The surface this binder covers on its target, an ester cyclase from the Terrabacteria group, is a largely nonpolar patch formed by several loops and a stretch of helix. The binder is a 69-residue helical minibinder.

Target sequence: MAQASDQGRGTVDHAATMRNTYELINAGDIDGFGDLLAADFVEHQGGPGYPPTKEGTLDFFRDLAGAFPDWHMAVQDLIAGSDKTVARVRVTGTQRGEFIGIPPTGGSADVELIDIMRFDSAGLVCEHWGVADMLRLMQQLGVMPAAAPA

Starting binder sequence: GLEAHKKRFLGSTTLEERMVNLSAFIGAHKKEEKERKARGEKQTFKSAQIAKTLKYLKNMLLEMAKAEQ

Here is the predicted structure of the unmutated complex.
């Protein structure tokens, strides 16, 4: 029997999987998050010093969770296609530990990012693109100077 | 040491002060790396990451300086 009737569920499953990645990160369950990533996963916007691999991405989030114990990613919008999903995500957290060489600032982040995930035939995340307002984030943390108010 | 440079950079109030203090921080980090190498000490993942982060912050400050005009 052909599986044409199941192909539509791929996009529903992808949206659920994308939401689950954020839930697992929010819970500090980085190993569980890793179970949703393909072994050949590629990260296109990795942090400084992290390889663009699954292991580099897991290490990034382990370090992030240590530096921002209250890090939280709230899905604001999610668009699912056949093999890709796009989420607009609000990110909050307070920096209480060192991260990427930046000492604990005590500053609080509240920024949005756009994530794009691609899924393989097994339903695992195999690629990620992410963009965020990094200047605003660094200004909120006090690492970069604030823009002059109007 | 390096902690003093971190504090000066984070405590800067003007874009010009931030640029000067970041350049000093970058120089201090490079000097410390050279001294560690001269003592035969291995470069750590963390030290290499700091170098990349400082370059990233320098580029960000340069873009802010361009935008102020």

The target's loops present P48 to Y50, E98 to P103 and G142 to A146, and its helix adds M134, L135, M138 and Q139. All structures here are computed models, and the binding outcomes drawn from them are predictions, not measurements. Each mutant is made from, and compared with, the parent sequence, meaning the best design so far.

## Mutant 1

Is predicted binding worse or better with Q49F?

Much worse. In the binder's third helix, Q49 hydrogen-bonds to target Y50 and the P48 backbone while resting against P48 and I100. The mutant cannot be placed reliably on the target, perhaps because phenylalanine can make neither bond.

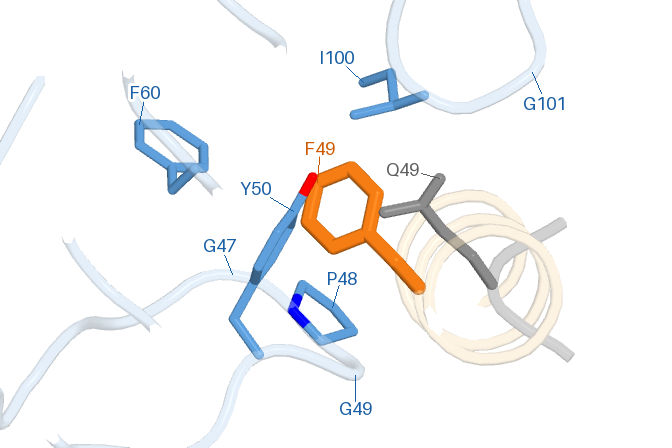
Q49F near target P48, Y50 and I100, with the old side chain gray, the new one orange and target residues blue. The close-ups each come from a single predicted structure, whose polar contacts are dashed; only those that persist from model to model count as bonds in the text.

## Mutant 2

What consequence does T53Y have for binding?

Predicted binding becomes far weaker. One turn along from Q49, binder T53 hydrogen-bonds to the backbone of target I100 and touches I100 and I102. With tyrosine, no convincing complex emerges; its hydroxyl probably reaches too far to replace threonine's.

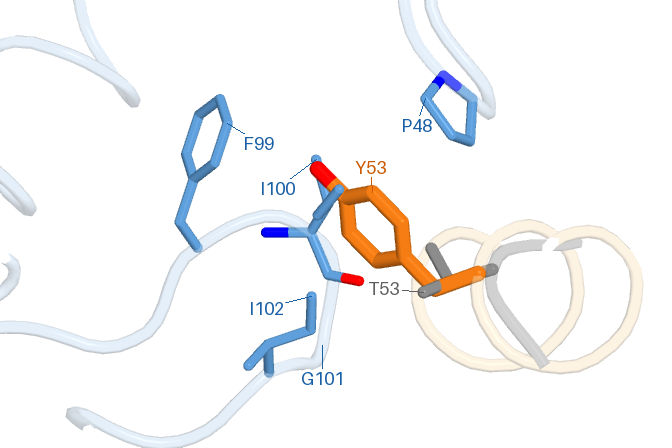
T53Y laid onto the parent's pose, near target I100 and I102.

## Mutant 3

What happens to affinity when L10F, R18K and L57F are introduced?

Predicted affinity rises sharply, and this becomes the parent sequence. F10 in the first helix and F57 in the third keep the leucines' contacts, and both also reach target I102. In the second helix, K18 retains the hydrogen bond to the target's V143 backbone but not the one to G142.

Elsewhere, binder K6 gains a salt bridge with target E98, L15 meets target P145, and T53 leaves target I102. The larger rings plausibly fill the nonpolar patch better, though no swap is tested alone.

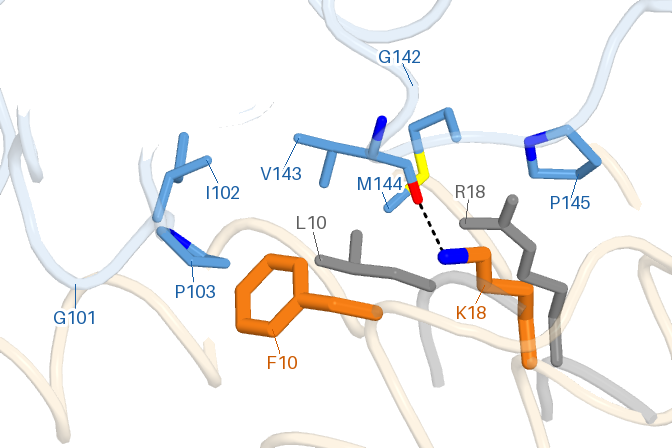
L10F and R18K beside target I102, P103, V143 and P145.

## Mutant 4

In which direction would you predict T53V shifts affinity?

Downward; computed affinity drops. Valine is about threonine's size and lies against target P48 and I100, but cannot hydrogen-bond to the I100 backbone. Binder F45 and Q49 also lose target Y50, and K52 loses target P48, suggesting that the hydroxyl helps seat this stretch of helix.

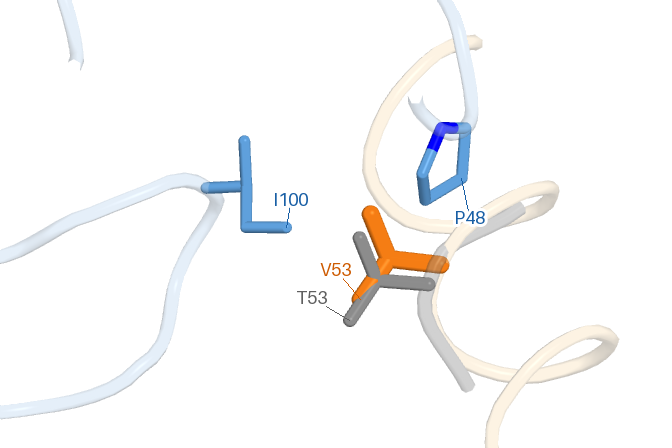
T53V beside target P48 and I100.

## Mutant 5

Would K6A, T14F and F45Y be a step backward?

Yes, predicted binding worsens greatly. In the parent sequence, K6 pairs with target E98 and touches P103, loop residue T14 grazes target P145, and F45 covers target G49 and Y50. The mutant's position is too uncertain to show which swap does the damage.

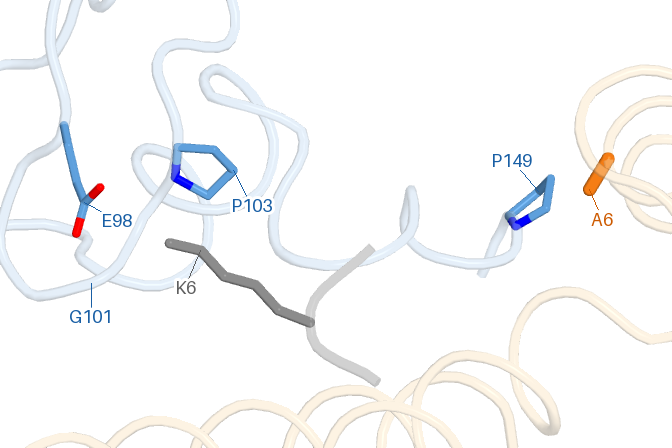
K6A laid onto the parent's pose, near target E98 and P103.

## Mutant 6

Does combining T53M with L61M raise binding?

It doesn't; it lowers predicted binding considerably. Binder M53 loses the backbone hydrogen bond and only brushes target P48, I100 and I102. Farther along the helix, M61 keeps target M144 but gives up P145. Either loss could matter.

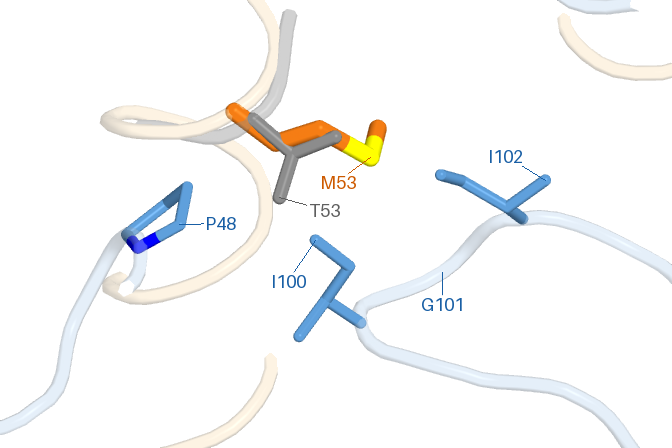
T53M near target P48, I100 and I102.

## Mutant 7

Is binding worse or better with K52Q, T53Y and F57L?

Far worse in the prediction, with no dependable bound arrangement. The swaps replace a lysine lying on target P48 and G49, the threonine bonded to target I100, and a ring contacting target I102, V143 and M144. T53Y is harmful alone in the starting design, so it probably contributes.

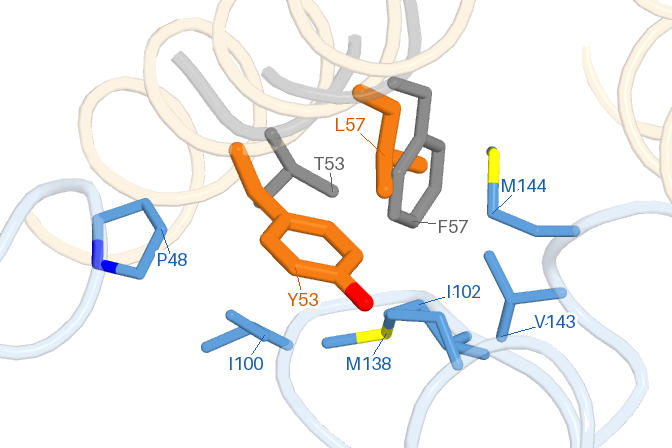
T53Y and F57L among target I100, I102, V143 and M144.

## Mutant 8

What consequence do Q49E, F57E and M64Q have?

Predicted binding becomes much weaker, and the binder's placement is unresolved. Glutamate cannot donate Q49's hydrogen bond to the target backbone. The other swaps put a charge where F57 meets target I102, V143 and M144, and an amide where M64 meets target L135, M144 and P145. All three look chemically mismatched.

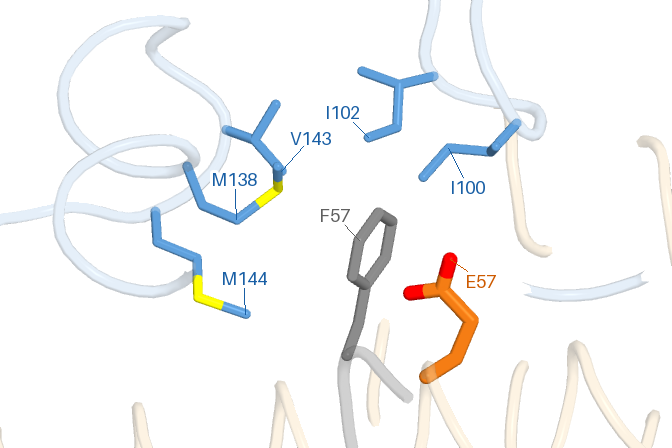
F57E facing target I102, V143 and M144.

## Mutant 9

What happens to affinity with K6F and F10L?

Computed affinity falls steeply. Binder F6 touches target I102, P103 and T105 but forfeits the E98 salt bridge. L10 leaves target I102, P103 and V143 for T105 and G142, and binder M60 loses target M134. Despite added contacts from binder T53 and F57, a ring at position 6 seems no substitute for the original pair.

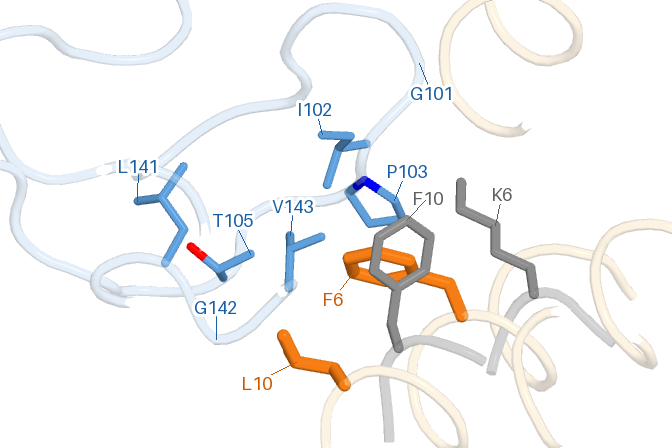
F10L and K6F near target I102, P103, T105 and V143.

## Mutant 10

Which way would you expect M60Y to shift affinity?

Downward; predicted affinity drops a long way. From the third helix, M60 nestles among target M134, L135, M138 and M144. Tyrosine keeps all but M138. A flexible, nonpolar chain probably fits here better than a rigid ring with a polar tip.

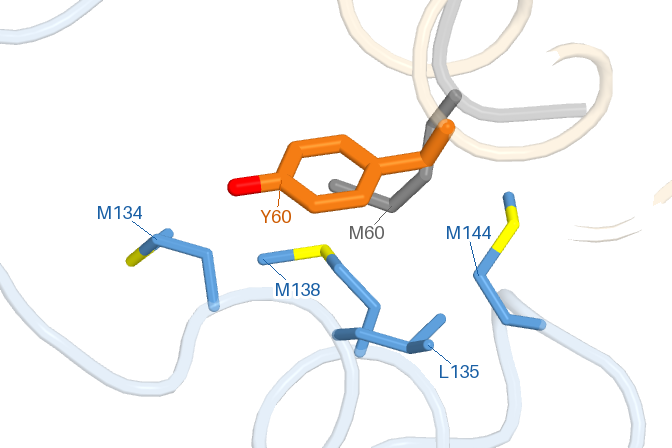
M60Y among target M134, L135, M138 and M144.

## Mutant 11

Would K6Y with I50Q set this binder back?

Yes, modelled binding worsens. Y6 stays on target P103 but loses the E98 salt bridge, while Q50 lacks isoleucine's faint touch on target G101. Binder L61 also slips off target P145. The effects of the two swaps cannot be separated.

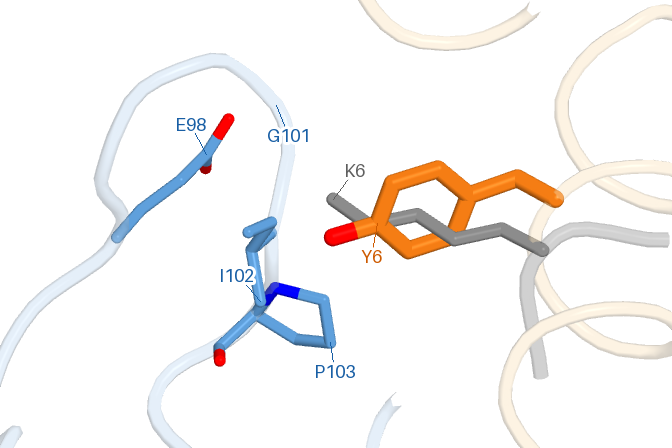
K6Y beside target E98 and P103.

## Mutant 12

Does pairing K52G with Y56M raise predicted binding?

It does, and both swaps join the parent sequence. G52 gives up most of lysine's contact with target P48 and G49, while position 56 moves from target M134 to M138. Binder F57 also reaches M138, and Q49 settles against P48.

Binder L15 and L61 lose target P145, however, and M64 loses target M144. Smaller side chains may let the third helix sit more favorably, though neither swap can be credited alone.

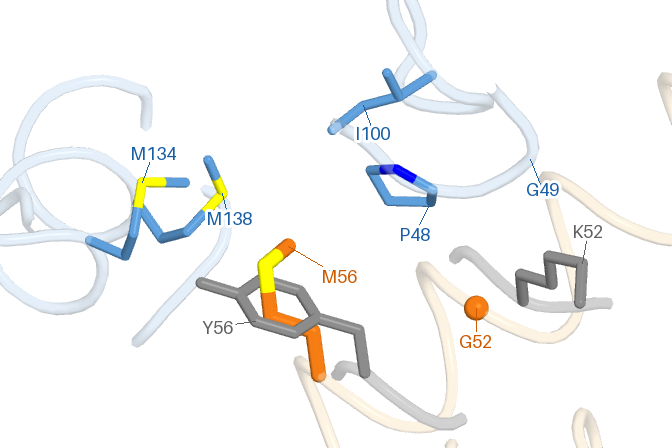
Y56M and K52G near target P48, G49, M134 and M138.

## Mutant 13

Is binding worse or better with I50L?

Better, as predicted by the modelled complex, so L50 is carried forward. Neither side chain contacts the target steadily. Binder L61 regains target P145, while K46 loses a salt bridge with target E98. These contacts do not clearly explain the gain.

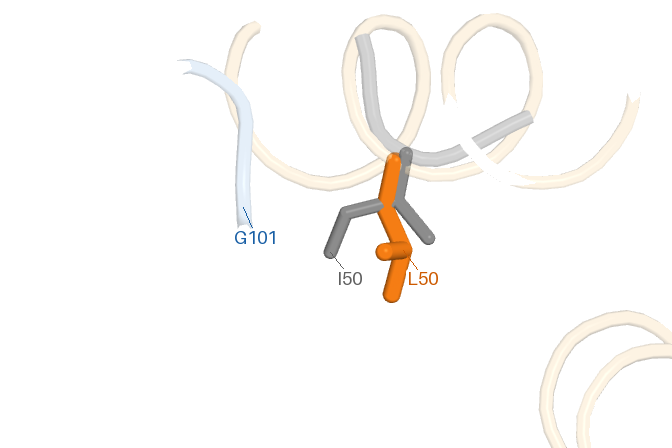
I50L near target G101.

## Mutant 14

What do K7A and N59D do to binding?

Very little; predicted binding is about unchanged, and the parent sequence stays. These positions, in the first and third helices, make no lasting contact with the target before or after, which may explain the tolerance.

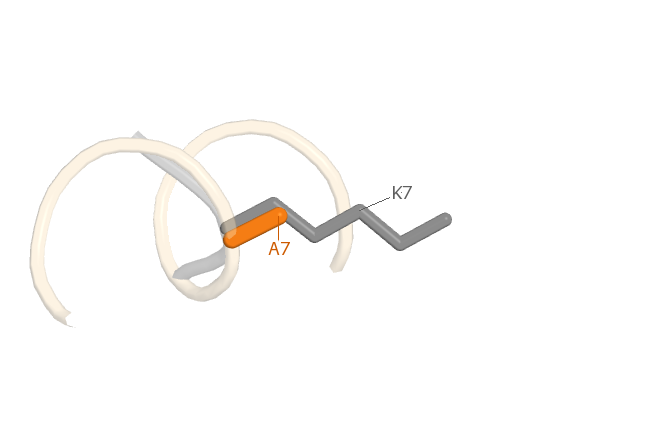
K7A, with no target residue close enough to draw.

## Mutant 15

What happens to affinity when K46H and Q49K are introduced?

Predicted affinity falls sharply. H46, like the lysine before it, only skims target E98. K49 touches target Y50 and forms a salt bridge with D63, but loses the hydrogen bonds to Y50 and the P48 backbone. Neither that bridge nor extra packing by binder T53 and M56 appears to compensate.

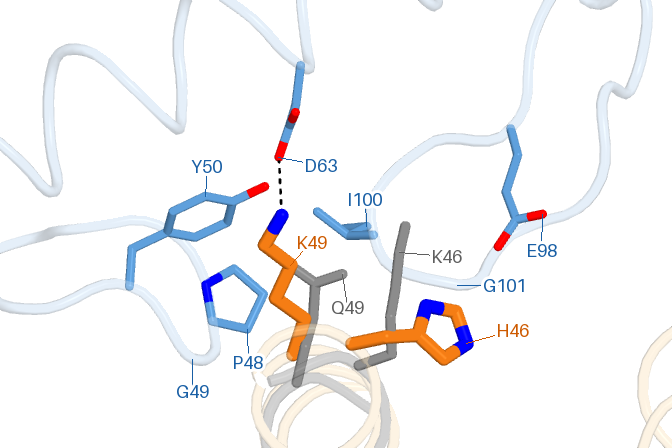
Q49K and K46H near target P48, Y50, D63 and E98.

## Mutant 16

In which direction does T13I shift predicted affinity?

Neither; it stays about level, and the swap is not kept. This binder loop position only grazes target P145 with either side chain, so extra hydrophobicity probably has little to act on.

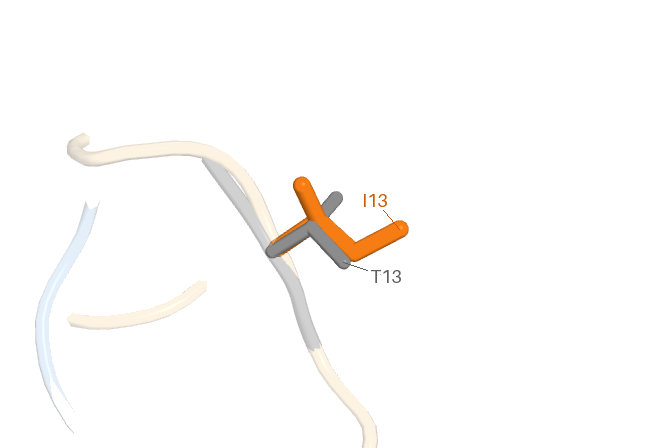
T13I, with no target residue within drawing range.

## Mutant 17

Would F10L with M64Q be a step backward?

Yes, a large one for predicted binding. L10 keeps target P103 and V143 but loses I102, and Q64 keeps target L135 but loses P145. Binder K6, F9 and K46 gain contacts with target G101, M144 and E98, respectively, yet the lost nonpolar packing seems to count for more.

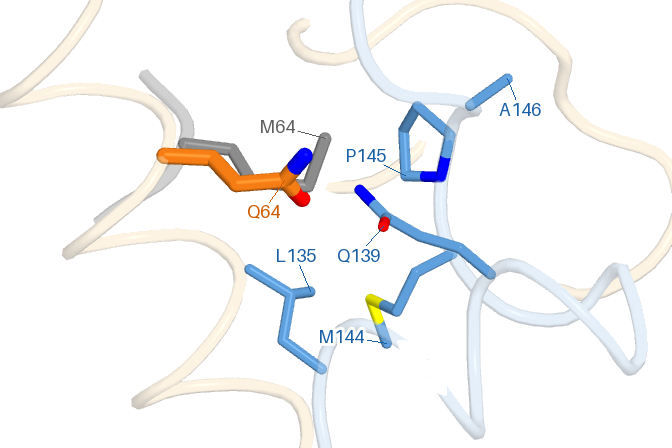
M64Q near target L135, M144 and P145.

## What the target wants

The best design is mutant 13, which carries L10F, R18K, I50L, K52G, Y56M and L57F. Its interface is modelled with confidence, and it is predicted to bind far better than the start.

Final binder sequence: GLEAHKKRFFGSTTLEEKMVNLSAFIGAHKKEEKERKARGEKQTFKSAQLAGTLKMFKNMLLEMAKAEQ

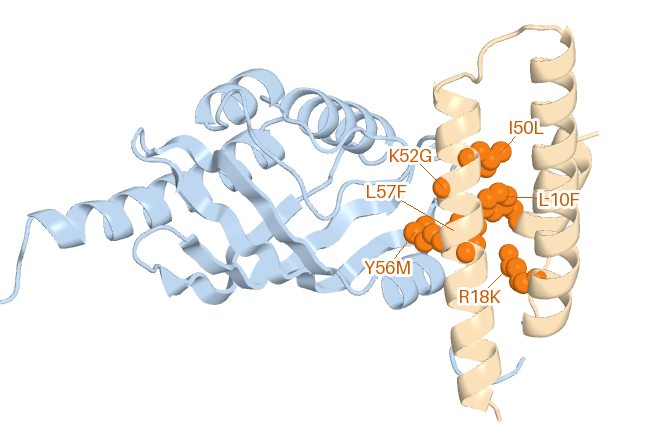
The final complex, with the target pale blue, the binder pale orange and side chains that differ from the start as orange spheres.

The predictions favor a broad nonpolar face with precisely placed hydrogen bonds. Binder Q49 supplies an amide for target P48 and Y50, and T53 a short hydroxyl-bearing side chain for the target's I100 backbone. Phenylalanines at binder positions 10 and 57 share target I102 and V143. Binder M56, M60, L61 and M64 spread nonaromatic side chains over target M134, L135, M138, M144 and P145. At the edges, F45 covers target G49 and Y50, and K18 bonds to the target's V143 backbone. Leucine is favored at binder position 50, as is glycine at 52 together with M56.

The predictions argue against replacing binder Q49 or T53, or putting tyrosine at 60. From combined swaps, and so less certainly, they also disfavor polar residues at 57 and 64, a return to leucine at 10, and replacing K6.